A minibinder against a DUF4145 domain-containing protein

The target is a DUF4145 domain-containing protein from Enterobacterales.

Target sequence: MAMVSLQDVVCPHCLREKTTLECVSEFPLSQKRLLAMVFLCRSCNGVTVTEVDPDENTVRGGGYLRRSYDYNLDITFSPDHNDYGCVENIYPKPNIPLAPAHVPSNISNVYSEAEDNFTRGRFSTSVMLARKTLDISTKFLGVAEGIDVDNLSKRVFKLQESGKITTEMAQWAKIIRLDGNASMHSDEEFTESEARELLNFVETFLLYSFTLPKMVAANKHTS

Starting binder sequence: SSKEEIQELIDELLSLMMEFYETGDREIFDRAVRVAERRLGIRFSRGITPTEFQRFIWEDLILAQ

The two are predicted to dock like this:
Amino acid sequence: MAMVSLQDVVCPHCLREKTTLECVSEFPLSQKRLLAMVFLCRSCNGVTVTEVDPDENTVRGGGYLRRSYDYNLDITFSPDHNDYGCVENIYPKPNIPLAPAHVPSNISNVYSEAEDNFTRGRFSTSVMLARKTLDISTKFLGVAEGIDVDNLSKRVFKLQESGKITTEMAQWAKIIRLDGNASMHSDEEFTESEARELLNFVETFLLYSFTLPKMVAANKHTS
Amino acid sequence: SSKEEIQELIDELLSLMMEFYETGDREIFDRAVRVAERRLGIRFSRGITPTEFQRFIWEDLILAQ
Repeated sequence: MAMVSLQDVVCPHCLREKTTLECVSEFPLSQKRLLAMVFLCRSCNGVTVTEVDPDENTVRGGGYLRRSYDYNLDITFSPDHNDYGCVENIYPKPNIPLAPAHVPSNISNVYSEAEDNFTRGRFSTSVMLARKTLDISTKFLGVAEGIDVDNLSKRVFKLQESGKITTEMAQWAKIIRLDGNASMHSDEEFTESEARELLNFVETFLLYSFTLPKMVAANKHTS
Repeated sequence: SSKEEIQELIDELLSLMMEFYETGDREIFDRAVRVAERRLGIRFSRGITPTEFQRFIWEDLILAQ
């Protein structure tokens, strides 16, 4: 079956790479002299809209969908190759994941990079950066407590003993794969669910240890 | 009194978020979001994260006071 598609892109909703977005509607943007095209992701059914500068044959043929139907012609758009026109805009625009508030910038930057790599499907890289986030942040919290332990899991346990993290966070840390920490090898393989679980722990840890104390303090001052 | 109502909401939300972080129970987080939606008459995006919700509490409720 002939169709109009956008291929070799990352879907902005489910973030699946190498997905196909199928065009289901188009209409002219007369003031811009562009053609709006509405695509659905085959994986998640999310909506992507492009604004395209069409070739003259497509304008004369009444659009890409009509041209595809009339000639039984597959019309494919991709980032690297557009024989049928130029894609001027794609919506929605990419988001950069935000780190928890009130986290020192050197820590928050590594956390945001970990989430960005997870978003791109680079789960092993995401885990390495998540572990680095914990390494930096637990060392930061441990300075005043005299905690100087190389092993990340042991450092988390000592922080719990000193009251810097909750008993329940320490139990969560025992269940997840903080371990591998002895070398942080980039060639370790991790599943999506393993990476997400570790990132959830890091998010909760930063929120509890950095973000929430500042918010509670600020709220007391507003009363 | 709307200032006092917002402050009561802030106190409730911070309590729920603390309980969420202490227990890991995602249903507590989901409840905190629903409480904010009901009390403020708004709707958050599906899939809002704890970080995004905490930033909302900080920027839109606490700092707006």

Every structure and change in binding described here is predicted by computation, not measured.

1. The L14T/M18F/Y21H/T23N form of the binder is predicted to grip the target far less tightly than the starting design, which remains the parent sequence. In the parent, Y21 lies against target T204, L207, Y208 and L212, while M18 meets target L212 and L14 meets target N219. The mutant cannot be placed reliably. A smaller, more polar histidine may suit this largely nonpolar patch poorly, but the four substitutions cannot be separated.

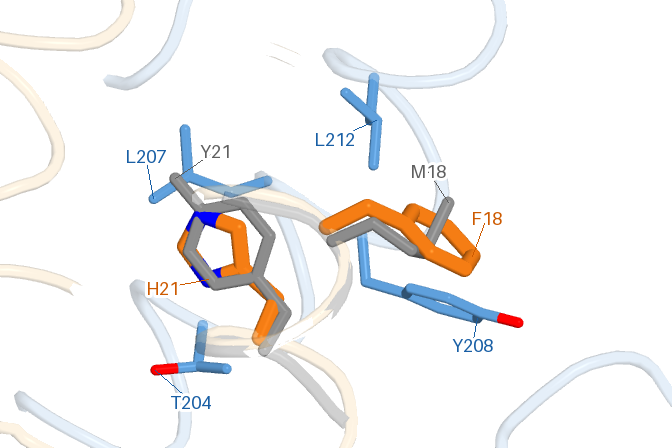
Y21H and M18F overlaid on the parent's pose near target T204, L207, Y208 and L212, with old side chains gray, new ones orange and target residues blue. In every panel, a dashed line is a polar contact in that particular model; some don't hold up in repeat predictions, and the text doesn't count them.

2. For M18W/T23H/P50Y/R55Y, the predicted direction of binding is steeply downward. The parent's P50 rests on target E203, and its R55 lies along target L98 and A101, hydrogen-bonding to the A99 backbone. No dependable binding mode emerges for the mutant. Four new aromatic rings may crowd the interface, though none can be singled out.

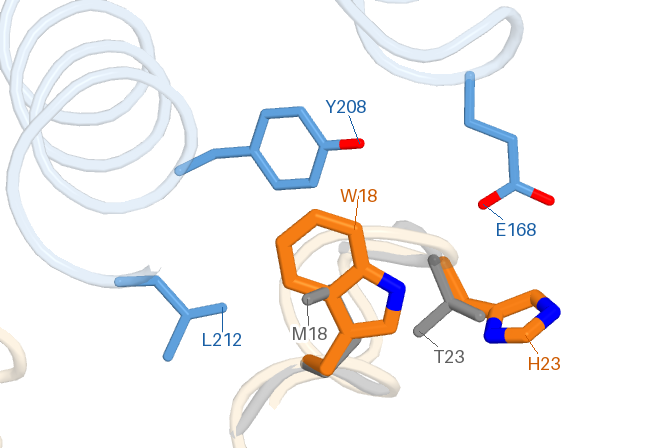
M18W and T23H overlaid on the parent's pose, with target E168, Y208 and L212.

3. Here L14I/T51W is examined. Predicted binding is greatly diminished, and the mutant's position is uncertain. Binder T51, in helix 3, fits against target loop residues L98, A99 and P100 and hydrogen-bonds to target E203 through both backbone and side chain. Tryptophan lacks the hydroxyl and is plausibly too large here, although the altered branching at binder position 14 may also matter.

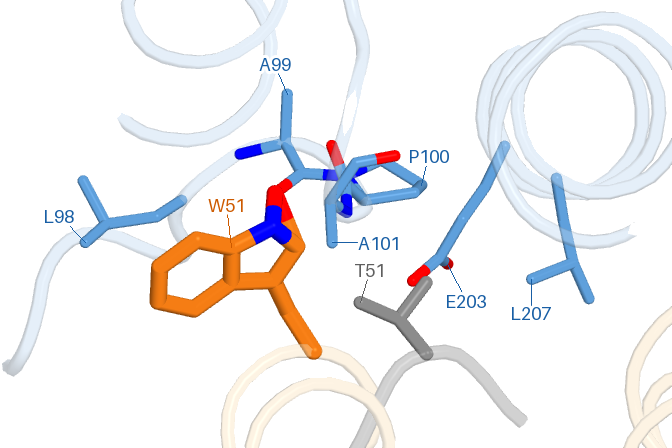
T51W beside target L98 to A101, E203 and L207.

4. The Q54A variant is expected to bind about equally well, and is not kept. Binder Q54 leans on target L207 and M215, which alanine scarcely reaches. The binder shifts: its L14, M17 and T51 gain contact with target M215, L212 and E203, respectively. Meanwhile its P50 leaves target E203, its R55 leaves target A101, and the T51 backbone hydrogen bond breaks. Gains and losses appear to cancel.

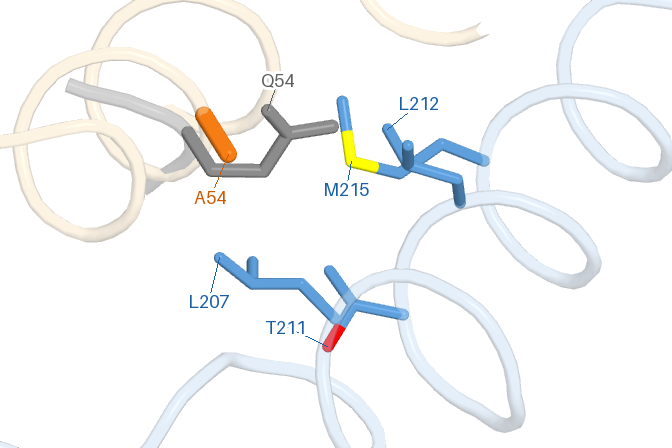
Q54A beside target L207, T211, L212 and M215.

5. The M18K/D30N/R55Y/W58D form is computed to grip far less tightly, with no well-defined placement. The parent's W58 covers target H102, M215 and A218, whereas its D30 makes no lasting contact. Exchanging a broad indole for a small carboxylate, which is costly to strip of water, is a plausible cause, though it is not tested alone.

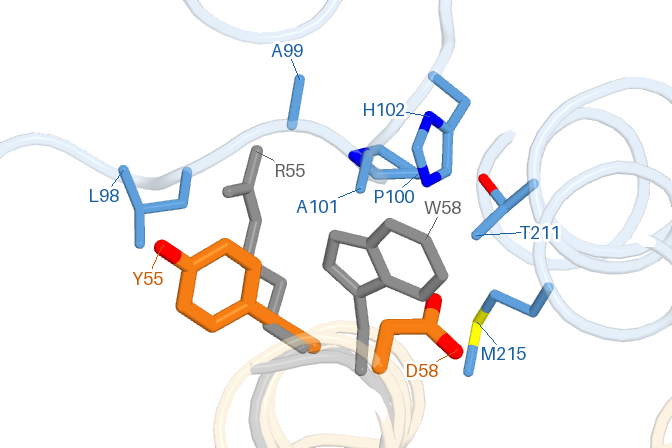
R55Y and W58D overlaid on the parent's pose, with target L98 to H102, T211 and M215.

6. For T23S, predicted binding moves in neither direction, and the parent sequence stands. Threonine and serine both merely graze target E168, so the methyl group that distinguishes them seems to contribute little at this edge of the interface.

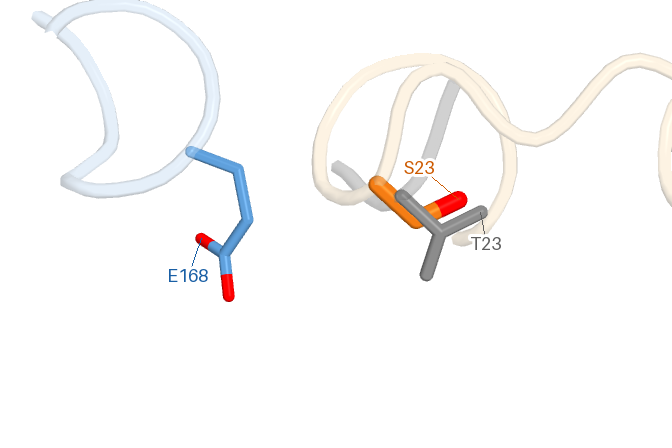
T23S beside target E168.

7. Here Q7H/L14E/E22F/I62A is examined. Modelled binding is diminished, and the new contacts cannot be assigned. In the parent, Q7 hydrogen-bonds to target N219 and L14 lies against it, while E22 and I62 only skim the target. Disturbing two partners of N219, one by introducing a charge, could account for the loss, but neither change is isolated.

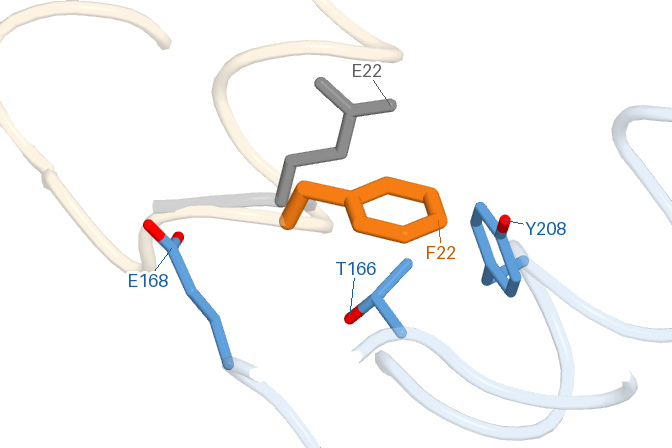
E22F overlaid on the parent's pose, with target T166, E168 and Y208.

8. The D11F/M18A variant is expected to bind far worse, and has no trustworthy bound structure. Phenylalanine cannot reproduce the hydrogen bond from binder D11 to target N219, and alanine is probably too short to replace M18 against target L212. Either loss, or both, could loosen the binder's helix 1.

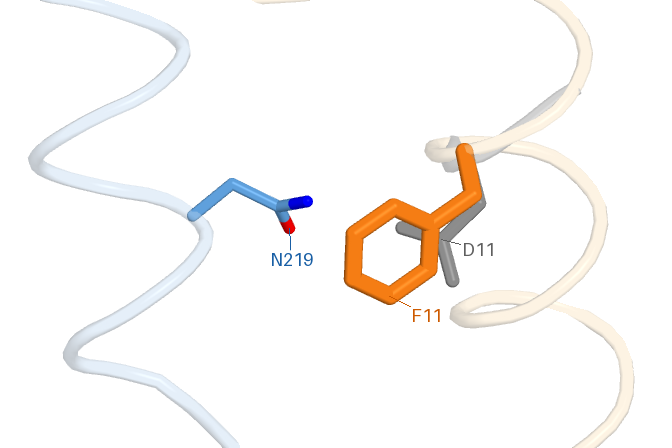
D11F overlaid on the parent's pose, with target N219.

9. The L14E form is predicted to grip far less tightly. This substitution alone leaves the binder without a clear binding mode. Binder L14 touches target N219, but its surroundings include the nonpolar target residues L212, M215 and V216. A carboxylate here would presumably lose water without finding a compensating charge, which may also have contributed in mutant 7.

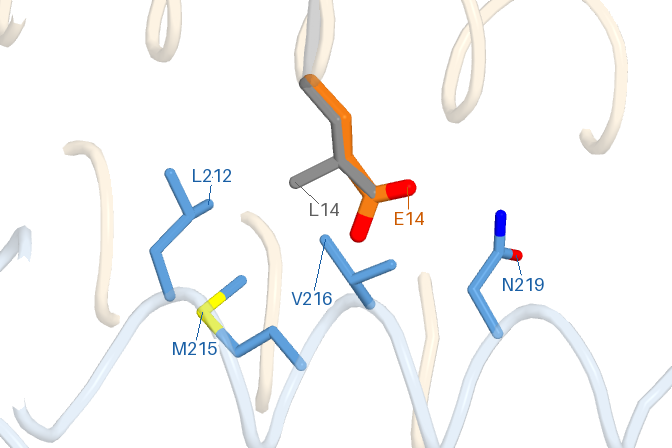
L14E overlaid on the parent's pose, with target L212, M215, V216 and N219.

10. For E22Y/T49K/Q54Y/R55E, computed binding turns sharply downward, and the complex is poorly defined. The parent's E22 and T49 are peripheral, but its Q54 contacts target L207 and M215, and its R55 hydrogen-bonds to the target A99 backbone. Tyrosine may overfill position 54, and glutamate's side chain cannot donate that bond. Their separate effects are unknown.

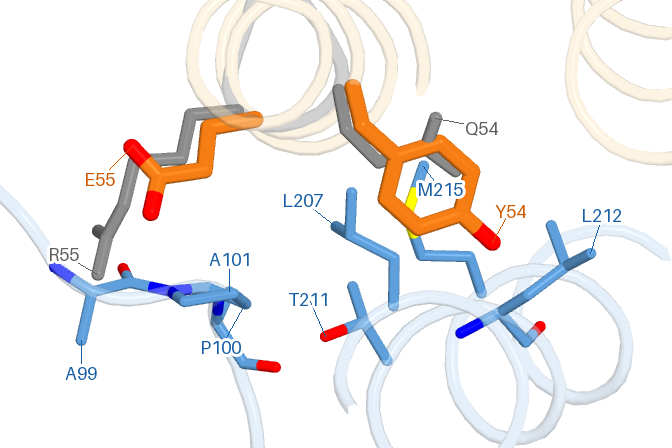
Q54Y and R55E overlaid on the parent's pose, with target A99 to A101, L207 and M215.

11. Here R26Y/W58F is examined. Predicted binding is enhanced, and this mutant becomes the parent sequence. Binder R26 has no stable partner, whereas Y26 reaches target N200, bringing helix 2 into the interface. Binder F58 keeps target M215 and A218 but gives up H102. Nearby, binder I62 gains target A218 as I57 loses target M215. The smaller ring apparently preserves enough nonpolar contact, but the gain cannot be assigned to either substitution.

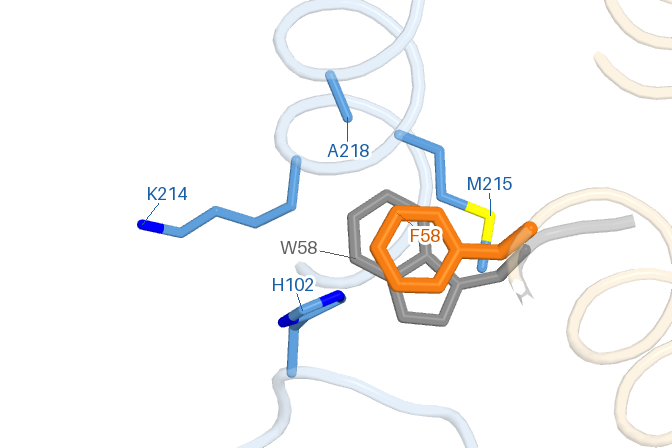
W58F beside target H102, K214, M215 and A218.

12. The Q7L/T23R variant is expected to bind far worse than the new parent, and cannot be positioned with confidence. Leucine cannot make the hydrogen bond from binder Q7 to target N219. Arginine might seem a natural partner for nearby target E168, yet any attraction fails to rescue the pair. The lost bond or the added bulk could be responsible.

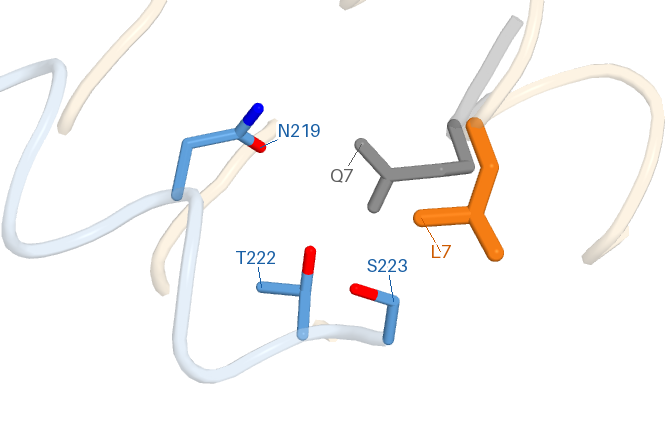
Q7L beside target N219, T222 and S223.

13. The Y21L form is predicted to grip far more tightly, and becomes the parent sequence. Leucine meets the same target residues as tyrosine: T204, L207, Y208 and L212. The differences lie around it. Binder E22 now rests on target Y208 and forms a backbone hydrogen bond to target T166, and binder Q54 reaches target T211, although binder M18 loses Y208. The compact aliphatic side chain seems to let helix 1 seat more closely.

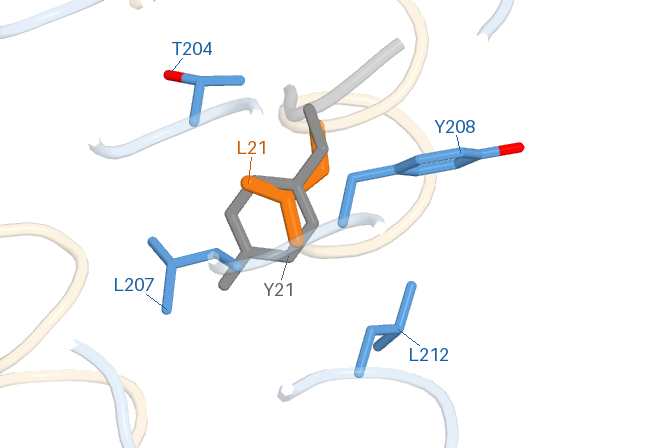
Y21L beside target T204, L207, Y208 and L212.

14. For R55K, predicted binding stays about level, and arginine is retained. Lysine keeps the contact with target L98 but loses A101 and the hydrogen bond to the A99 backbone. That bond therefore appears to add little, perhaps because water can replace it, and its loss alone is unlikely to explain mutant 10.

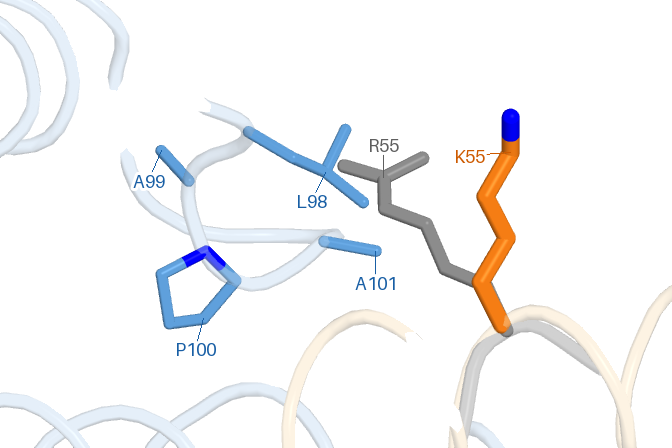
R55K beside target L98, A99, P100 and A101.

15. Here P50N is examined. Computed binding is greatly diminished. Proline sits against target E203, whereas asparagine only brushes E203 and L207. The effects extend further: binder E22 loses target T166 and Y208, and binder Y26 leaves target N200. Proline's rigid ring, at the start of helix 3, may help orient the whole binding face.

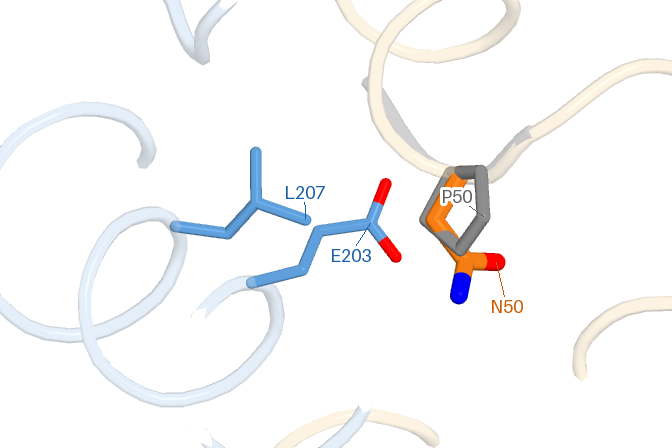
P50N beside target E203 and L207.

16. The L14M/M18K/Q54A/R55Y variant is expected to bind better, and is carried forward. Binder M14 keeps target M215 and exchanges N219 for the nonpolar V216. Binder K18 still contacts target L212, presumably through its methylene groups. Binder A54 retains only target M215, losing L207 and T211, while Y55 reproduces arginine's contacts with target L98 and A101 and its bond to the A99 backbone. A better hydrophobic match at position 14 is one possible explanation, but no variant isolates it. M18K and R55Y also occur in much poorer mutants, so a failed combination need not condemn its members.

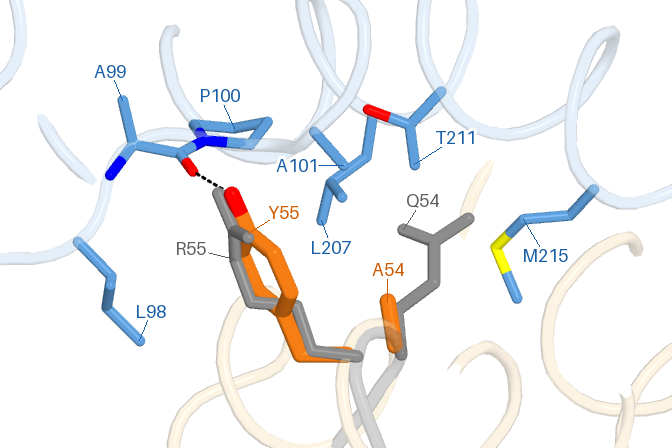
R55Y and Q54A beside target L98 to A101, L207, T211 and M215.

The best design is mutant 16, which carries L14M/M18K/Y21L/R26Y/Q54A/R55Y/W58F and is predicted to bind far better than the starting design.

Final sequence: SSKEEIQELIDELMSLMKEFLETGDYEIFDRAVRVAERRLGIRFSRGITPTEFAYFIFEDLILAQ

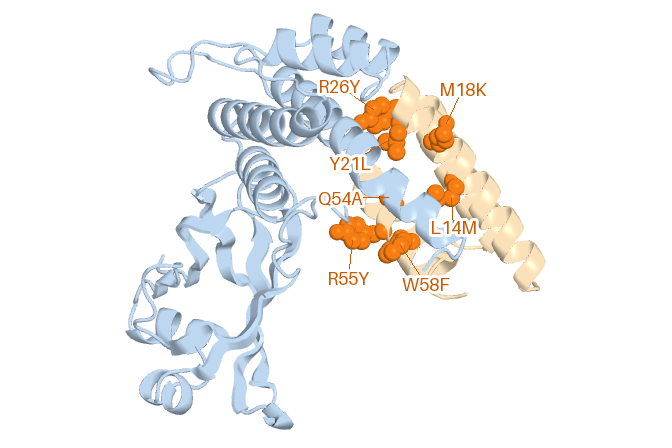
The final complex, with the target pale blue, the binder pale orange and side chains that differ from the start as orange spheres.

The predictions favor a binder that covers the target's nonpolar helical surface, from L207 to A218, with hydrophobic side chains of moderate size. The clearest preference is for leucine over tyrosine at binder position 21. Position 14 suits methionine or leucine, and position 58 an aromatic ring, for which phenylalanine suffices. In the best design, binder Y26 extends this face to target N200 and hydrogen-bonds to T204, while F58 and I57 again touch target H102 and M215, respectively.

Around this core, the favored designs keep proline at binder position 50, a small hydrogen-bonding T51 beside target E203, and polar Q7 and D11 beside target N219. Only the proline is tested alone. There is more latitude at binder positions 18 (methionine or lysine), 23 (threonine or serine), 54 (glutamine or alanine) and 55 (arginine, lysine or tyrosine). The predictions argue directly against glutamate at 14 and asparagine at 50. Less certainly, they disfavor bulk at 51 or 54, a carboxylate at 58, and nonpolar replacements at 7 or 11.